# Fitting a minibinder to a Roadblock/LAMTOR2 domain

A surface that mixes hydrophobic side chains with lysines and arginines sets a binder two tasks: covering the nonpolar groups while leaving the charged ones either partnered or in water. Such a site, formed from helices, strands and loops, occurs on a Roadblock/LAMTOR2 domain-containing protein from a BD1-7 clade bacterium. All structures and binding outcomes here come from computation, not measurement.

Target sequence: MTIATVNNQTFGDKRELVRQVNNYLRDFVQRHPSIDGALVVSVDGHLIAKSIDGADSTKRLASMGSSLMSLGNTVTGEMEMGLCKNVIVENEEGFITFMHINKKLVLVTFTTTPNGLGLLLSASRSCAERLLQELRKSAEPAS

Starting minibinder, 78 residues: MIEVVREGENIFIDIVGESVAEARREKARAIRELEAVGISPYILSEEPDVPIIDLFFINDDPNITVYARNGELVIEVN

Here is the predicted structure of the unmutated complex.
Amino acid sequence: MTIATVNNQTFGDKRELVRQVNNYLRDFVQRHPSIDGALVVSVDGHLIAKSIDGADSTKRLASMGSSLMSLGNTVTGEMEMGLCKNVIVENEEGFITFMHINKKLVLVTFTTTPNGLGLLLSASRSCAERLLQELRKSAEPAS
Amino acid sequence: MIEVVREGENIFIDIVGESVAEARREKARAIRELEAVGISPYILSEEPDVPIIDLFFINDDPNITVYARNGELVIEVN
């Protein structure tokens, strides 16, 4: 197997993974009418996937999410509480959560539903766990 | 050499160099050009000994078109 042959298979597999993440986010938001949108972002501030109703760019939110998770780790480290798992922003018009999928990826979810934080967190945790399972399947070596 | 695959808003860039050093230089140039138009791509894959690097980003700006022409990255801004 040549380097070019290995690259074509790997590149195709990576594209399929991104496609699956985007499809799952779309289905997740559709299944939860109280959730206004979802993103997957990298801890370095890159937007990986989105399912958002609305016209606004999400690139700044990806970068801000990365910064918030990094600051969260600094705070929890100062308090000797380990790594930050979640950041929750309570706003005048709802809630935004930032939740690790794994060490490199963050799930961002939004709701404008009053008192919607509990459902948002519960649904977001289930979504993050499912996404982690899909990523682990793609990362498994052929043995 | 650079190839681009567009699947809706999802943009995939495959960089194949003649060497790892060349692929890394092509990556740096591509990232710099994309950042000039406000795009920060994610590195999908980059291995230390393989002269192949894959980048990804979501292009939701209708004024920006990204593609490959003759193995080179082209970024058009309307």
């Amino acid at each position: 197997m040549t380097i070019a042959t290995v690259n074509n298979q790997t590149f195709g597999d990576k594209r399929e993974l991104v496609r699956q993440v985007n499809n799952y986010l779309r289905d997740f938001v559709q299944r939860h009418p109280s959730i206004d949108g979802a993103l997957v972002v990298s801890v370095d501030g890159h937007l990986i996937a989105k399912s958002i109703d609305g016209a606004d760019s999400t690139k700044r939110l990806a970068s801000m999410g990365s910064s918030l998770m990094s600051l969260g780790n600094t705070v929890t480290g100062e308090m000797e509480m380990g790594l930050c798992k979640n950041v929750i922003v309570e706003n005048e018009e709802g809630f935004i959560t930032f939740m690790h999928i794994n060490k490199k990826l963050v799930l961002v979810t939004f709701t404008t539903t009053p008192n919607g934080l509990g459902l948002l967190l519960s649904a977001s945790r289930s979504c993050a766990e499912r996404l982690l399972q899909e990523l682990r399947k793609s990362a498994e070596p052929a043995s | 050499m650079i190839e681009v695959v567009r699947e809706g808003e999802n943009i995939f860039i495959d960089i194949v160099g003649e060497s790892v050093a060349e692929a890394r230089r092509e990556k740096a140039r591509a990232i710099r050009e994309l950042e000039a138009v406000g795009i920060s791509p994610y590195i999908l894959s980059e291995e230390p000994d393989v002269p192949i690097i894959d980048l990804f980003f979501i292009n939701d700006d209708p004024n920006i078109t990204v593609y490959a022409r003759n193995g080179e990255l082209v970024i058009e801004v309307n």

Target residues are always labelled as such; all others belong to the binder. Initially, F12 and F56 lie against target V18, Y42 meets target I48, and E7, E9 and D60 form salt bridges. Each variant is made from, and compared with, the best design so far, called the parent sequence.

## D14N

Judged against the parent sequence, D14N confers greatly improved predicted binding. Both residues rest against target F11 from strand 2, but asparagine adds a hydrogen bond to target N7, while I58 loses contact with target A49. A neutral amide can donate as well as accept hydrogen bonds, and probably costs less to bury beside an aromatic ring than a carboxylate. D14N is carried forward.

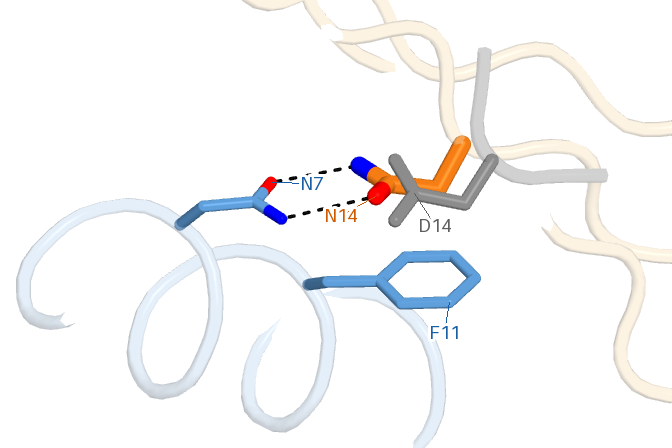
D14N beside target N7 and F11, with the old side chain gray, the new one orange and target residues blue. Throughout, dashed lines are the polar contacts of just the one model drawn; the text counts only contacts that most of the models share.

## E7D/F12P/D54N

This variant's affinity is estimated to be far lower than that of the parent sequence, and it cannot be placed reliably on the target. Shortening E7 may break its salt bridges to target R15 and R19. Proline removes the ring touching target F11, R15 and V18, and may distort strand 2. Neither effect can be separated from that of D54N, near target F11.

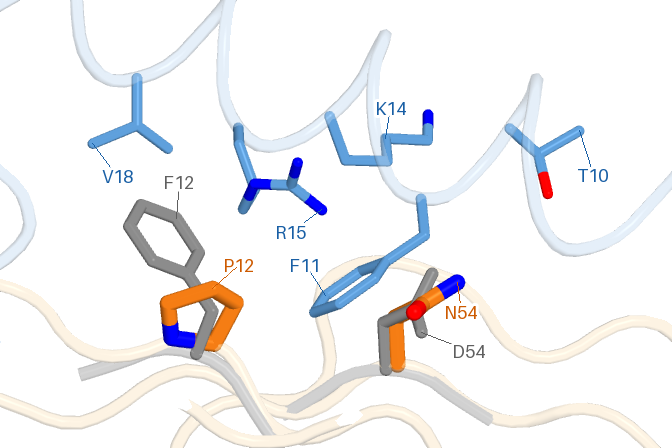
F12P and D54N overlaid on the earlier pose, near target F11, K14, R15 and V18.

## F56L

Following F56L, the modelled complex shows impaired binding. Leucine on strand 4 still reaches target V18 and I48, but presumably fills the space less completely than phenylalanine. Other contacts shift too, and E9 approaches the like-charged target D53.

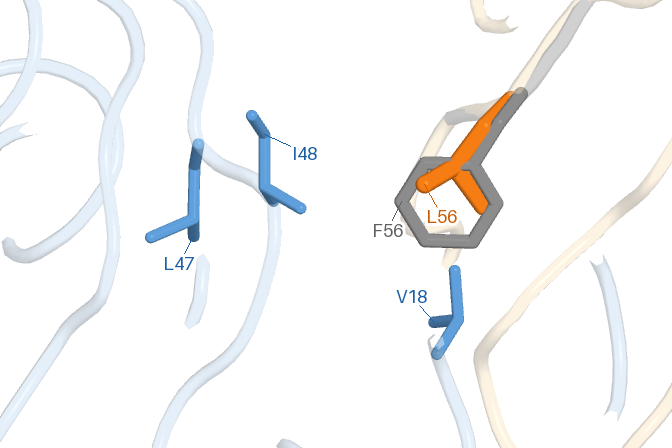
F56L with target V18, L47 and I48.

## V16F/F56A/D60M

These replacements confer sharply diminished predicted binding, with no dependable pose. They add bulk where V16 meets target N7, remove the ring against target V18 and I48, and take away the charge that pairs loop residue D60 with target K59. Any of these could contribute.

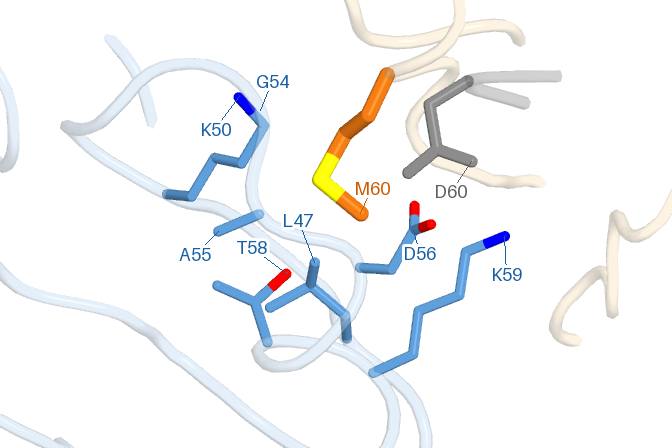
D60M near target L47, K50 and K59.

## Y42L

The Y42L variant's affinity is estimated to be lower than that of the parent sequence. Tyrosine on strand 3 spans target S42, H46 and I48, whereas leucine reaches only the last two. As at position 56, an aromatic ring appears to cover the surface better.

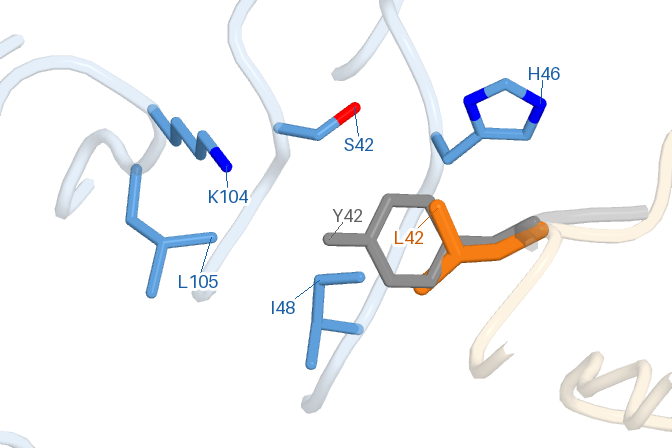
Y42L with target S42, H46 and I48.

## E9R

Following E9R, predicted binding is severely impaired and the binder's placement becomes uncertain. E9, in a loop, forms a salt bridge with target K50. Reversing its charge probably turns that attraction into repulsion.

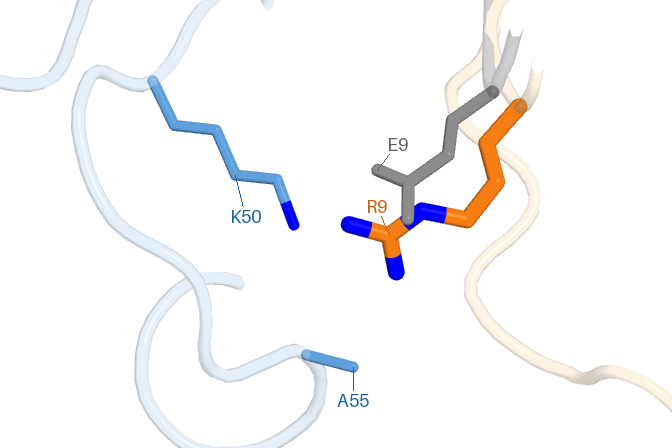
E9R overlaid on the earlier pose, near target K50 and A55.

## S40A/S45T/P51A

This combination confers greatly diminished predicted binding. Alanine at loop position 40 loses the serine's hydrogen bond to target H46. T45 only grazes target T10 and K14, A51 loses a faint contact with target I3, and I58 regains target A49. The missing hydrogen bond is a plausible cause, but is not tested alone.

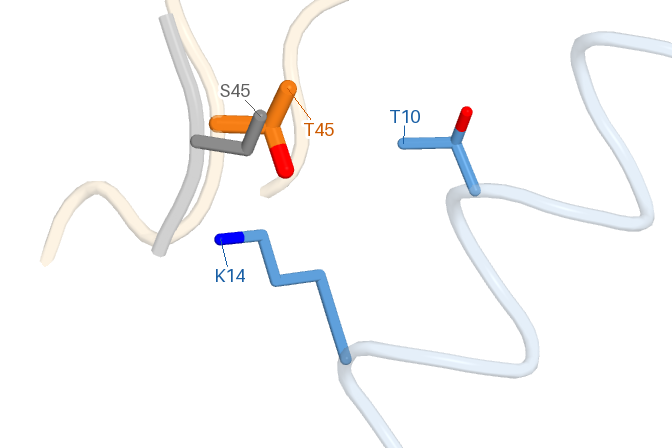
S45T beside target T10 and K14.

## F12D/L44Y/I52H

Affinity is estimated to fall far below that of the parent sequence, and no trustworthy complex emerges. F12D exchanges the ring against target F11, R15 and V18 for a charge. L44Y enlarges a side chain touching target V18, and I52H puts a polar ring by target I3 and N7. Together they probably disrupt the nonpolar fit.

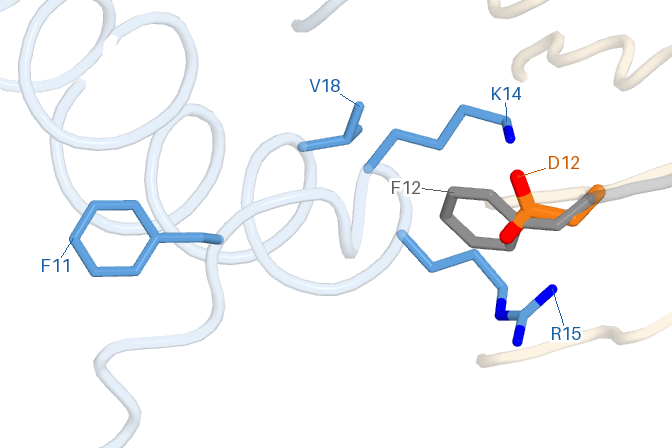
F12D among target F11, K14, R15 and V18.

## V50L/D54N/I58D

Following V50L/D54N/I58D, the modelled complex shows improved binding. On strand 4, D58 keeps the isoleucine's contact with target L47 and adds a salt bridge to target K50, along with contact and a backbone hydrogen bond to target K59. Loop residue L50 newly brushes target I3 and V6, and I52 gains target V6. N54 touches target F11 more lightly than aspartate did, and E9 nears target D53.

An acid suits the two nearby lysines, although the gain cannot be assigned to one replacement. All three join D14N in the parent sequence.

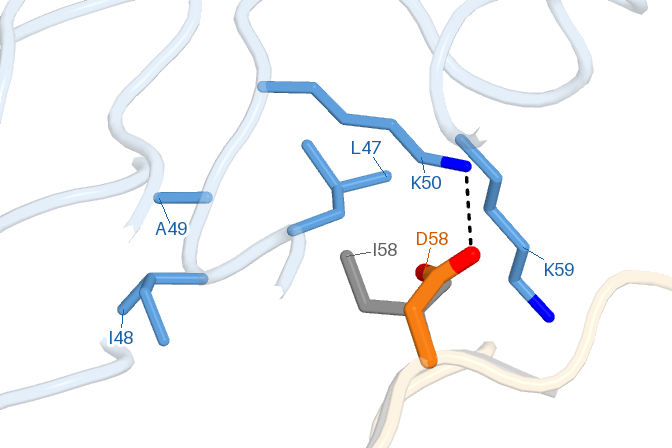
I58D with target L47, K50 and K59.

## S40R/Y42K/L50H

Judged against the updated parent sequence, these replacements confer much weaker predicted binding, without a reliable pose. Two long cations replace the hydroxyl and ring that engage target H46, which likely suits this lysine-rich site poorly. L50H also alters the light contact with target I3 and V6.

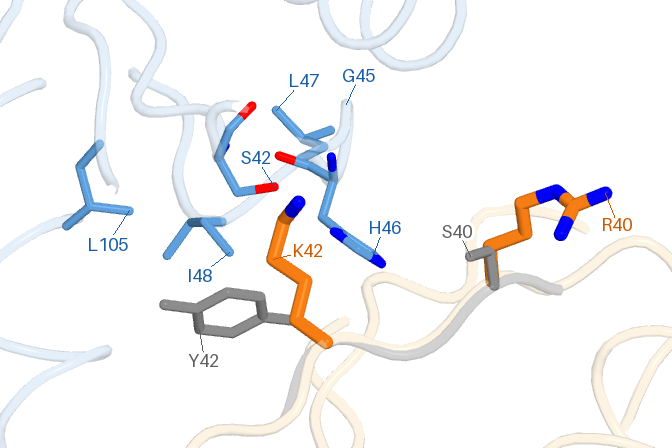
S40R and Y42K overlaid on the earlier pose, near target S42, H46 and I48.

## N10S/N14R/D58I

This variant's affinity is estimated to be far lower, and its position on the target is unresolved. It gives up both the amide that bonds to target N7 and the acid paired with target K50. N10, on strand 2, only skims target V18 and N22, so the other two replacements are likelier causes.

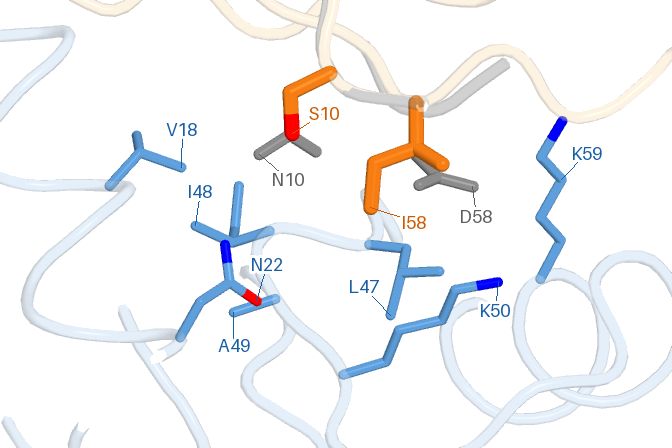
N10S and D58I with target V18, N22, K50 and K59.

## E3K

Following E3K, predicted binding is greatly impaired and no pose is dependable. E3, on strand 1, rests against target F11 without a salt bridge, so its contacts do not explain the loss. Added positive charge facing a basic surface is one possibility.

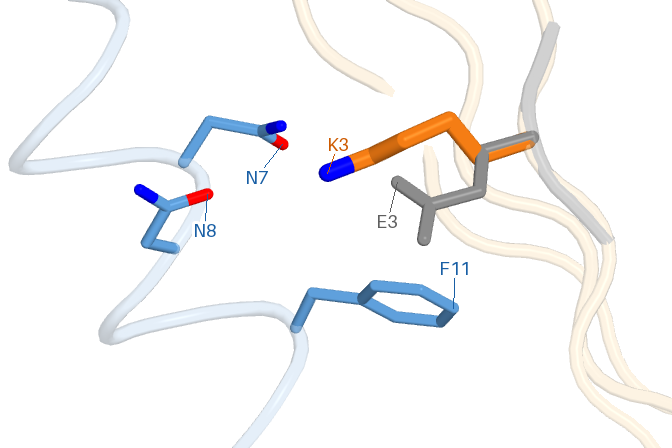
E3K overlaid on the earlier pose, near target N7, N8 and F11.

## E3I/N14Y/S45T

This set confers sharply diminished predicted binding and leaves the complex ill-defined. Isoleucine and tyrosine might seem good neighbours for target F11, but they remove an acid and the amide bonded to target N7, and may crowd the site. S45T changes only a marginal contact with target T10 and K14.

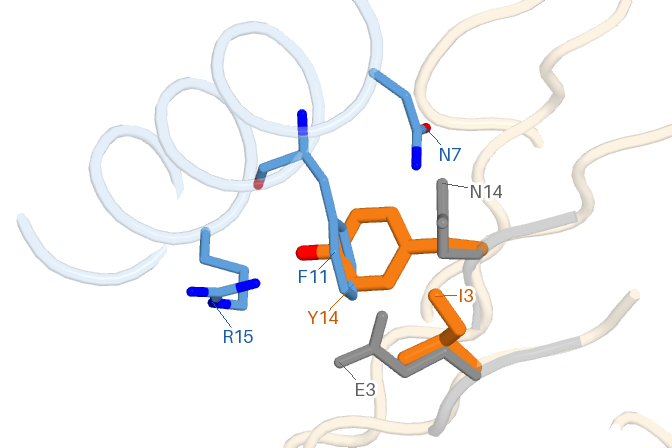
E3I and N14Y overlaid on the earlier pose, near target N7, F11 and R15.

## I52V

The I52V variant's affinity is estimated to be far below that of the parent sequence, with no reliable placement. I52 extends from strand 4 to target I3, V6 and N7. Valine is only one carbon smaller, which suggests that this contact depends on isoleucine's full reach.

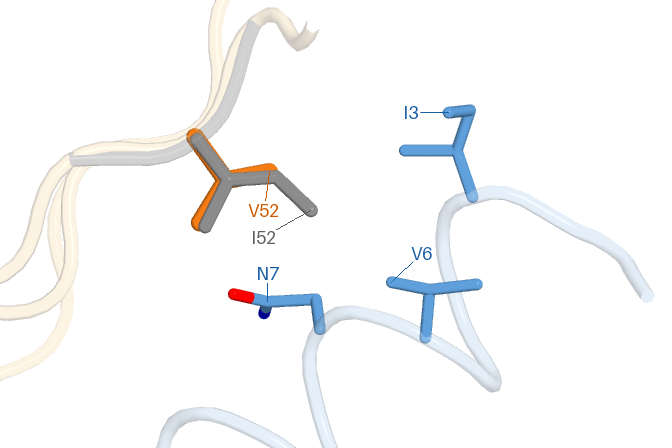
I52V overlaid on the earlier pose, beside target I3, V6 and N7.

## N14R/I52V/D58T

Following these replacements, predicted binding is severely impaired and the pose is again uncertain. I52V alone produces a large loss, so little can be concluded about removing the amide near target N7 or the charge near target K50.

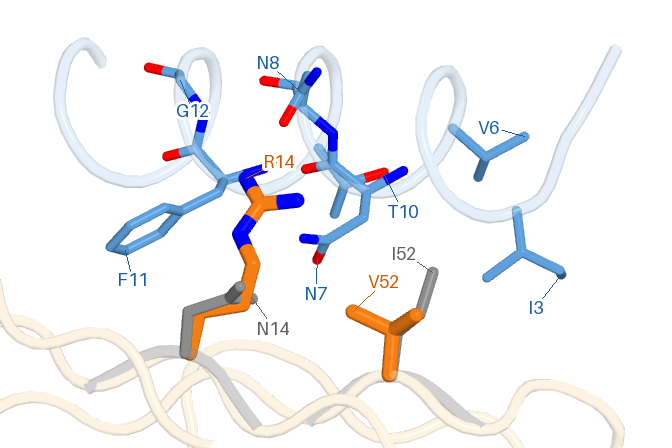
N14R and I52V overlaid on the earlier pose, near target I3, V6, N7 and F11.

## E9K/N14Y/S40G

This combination confers greatly diminished predicted binding, with no credible pose. Like E9R, E9K reverses the charge facing target K50. The other replacements remove the side chains that hydrogen-bond to target N7 and H46, and may add to the loss.

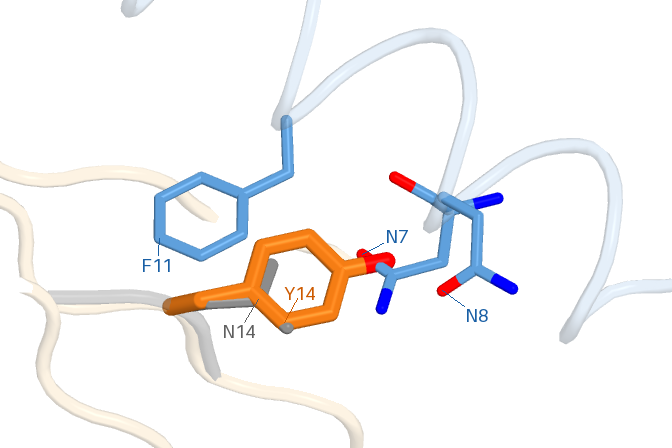
N14Y overlaid on the earlier pose, near target N7, N8 and F11.

## N14R/N54D/D58I

This variant's affinity is estimated to be far lower than that of the parent sequence. R14 still touches target F11, but loses the hydrogen bond to target N7 and sits near the like-charged target K14. I58 keeps the backbone bond to target K59 but cannot pair with target K50. V16, L44 and P51 also lose contacts.

In return, D54 and S45 bond to target K14, and D60 pairs with target K50. These new polar contacts apparently cannot offset the losses.

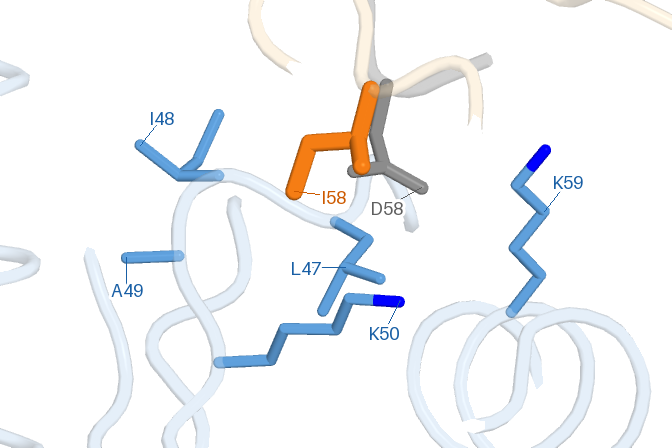
D58I with target L47, K50 and K59.

## The resulting design

The best design is D14N/V50L/D54N/I58D. Its interface is modelled with confidence, and it is predicted to bind far better than the starting minibinder.

Final sequence: MIEVVREGENIFINIVGESVAEARREKARAIRELEAVGISPYILSEEPDLPIINLFFDNDDPNITVYARNGELVIEVN

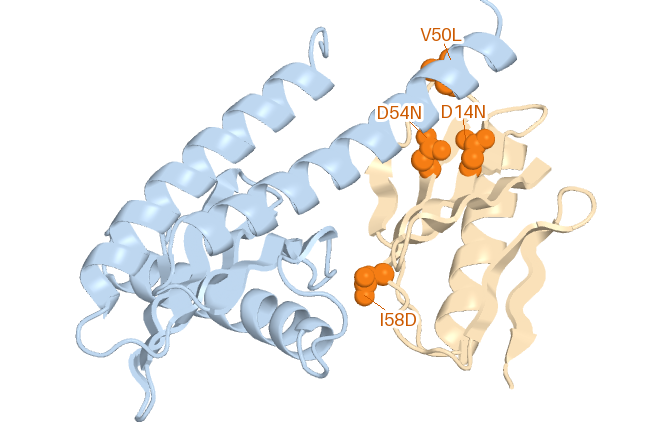
The final complex, with the target pale blue, the binder pale orange and side chains that differ from the start as orange spheres.

## What this target asks of a binder

The predictions favor full-sized side chains over the nonpolar surface: F56 against target V18 and I48, Y42 across target S42, H46 and I48, and I52 against target I3, V6 and N7. A smaller aliphatic residue lowers predicted binding at each. F12 also makes broad contact, but is only tested alongside other replacements.

Among polar positions, they favor a neutral amide at 14 for target N7 and an acid at 9 for target K50. With less direct evidence, they support keeping the S40 hydroxyl for target H46, and E7, D58 and D60 for target R15, R19, K50 and K59.

The changes to avoid are trimming the close-fitting hydrophobic residues, placing bulky groups at position 14, and introducing positive charge. Every variant with a new lysine or arginine, including E3K and E9R on their own, is predicted to bind far worse.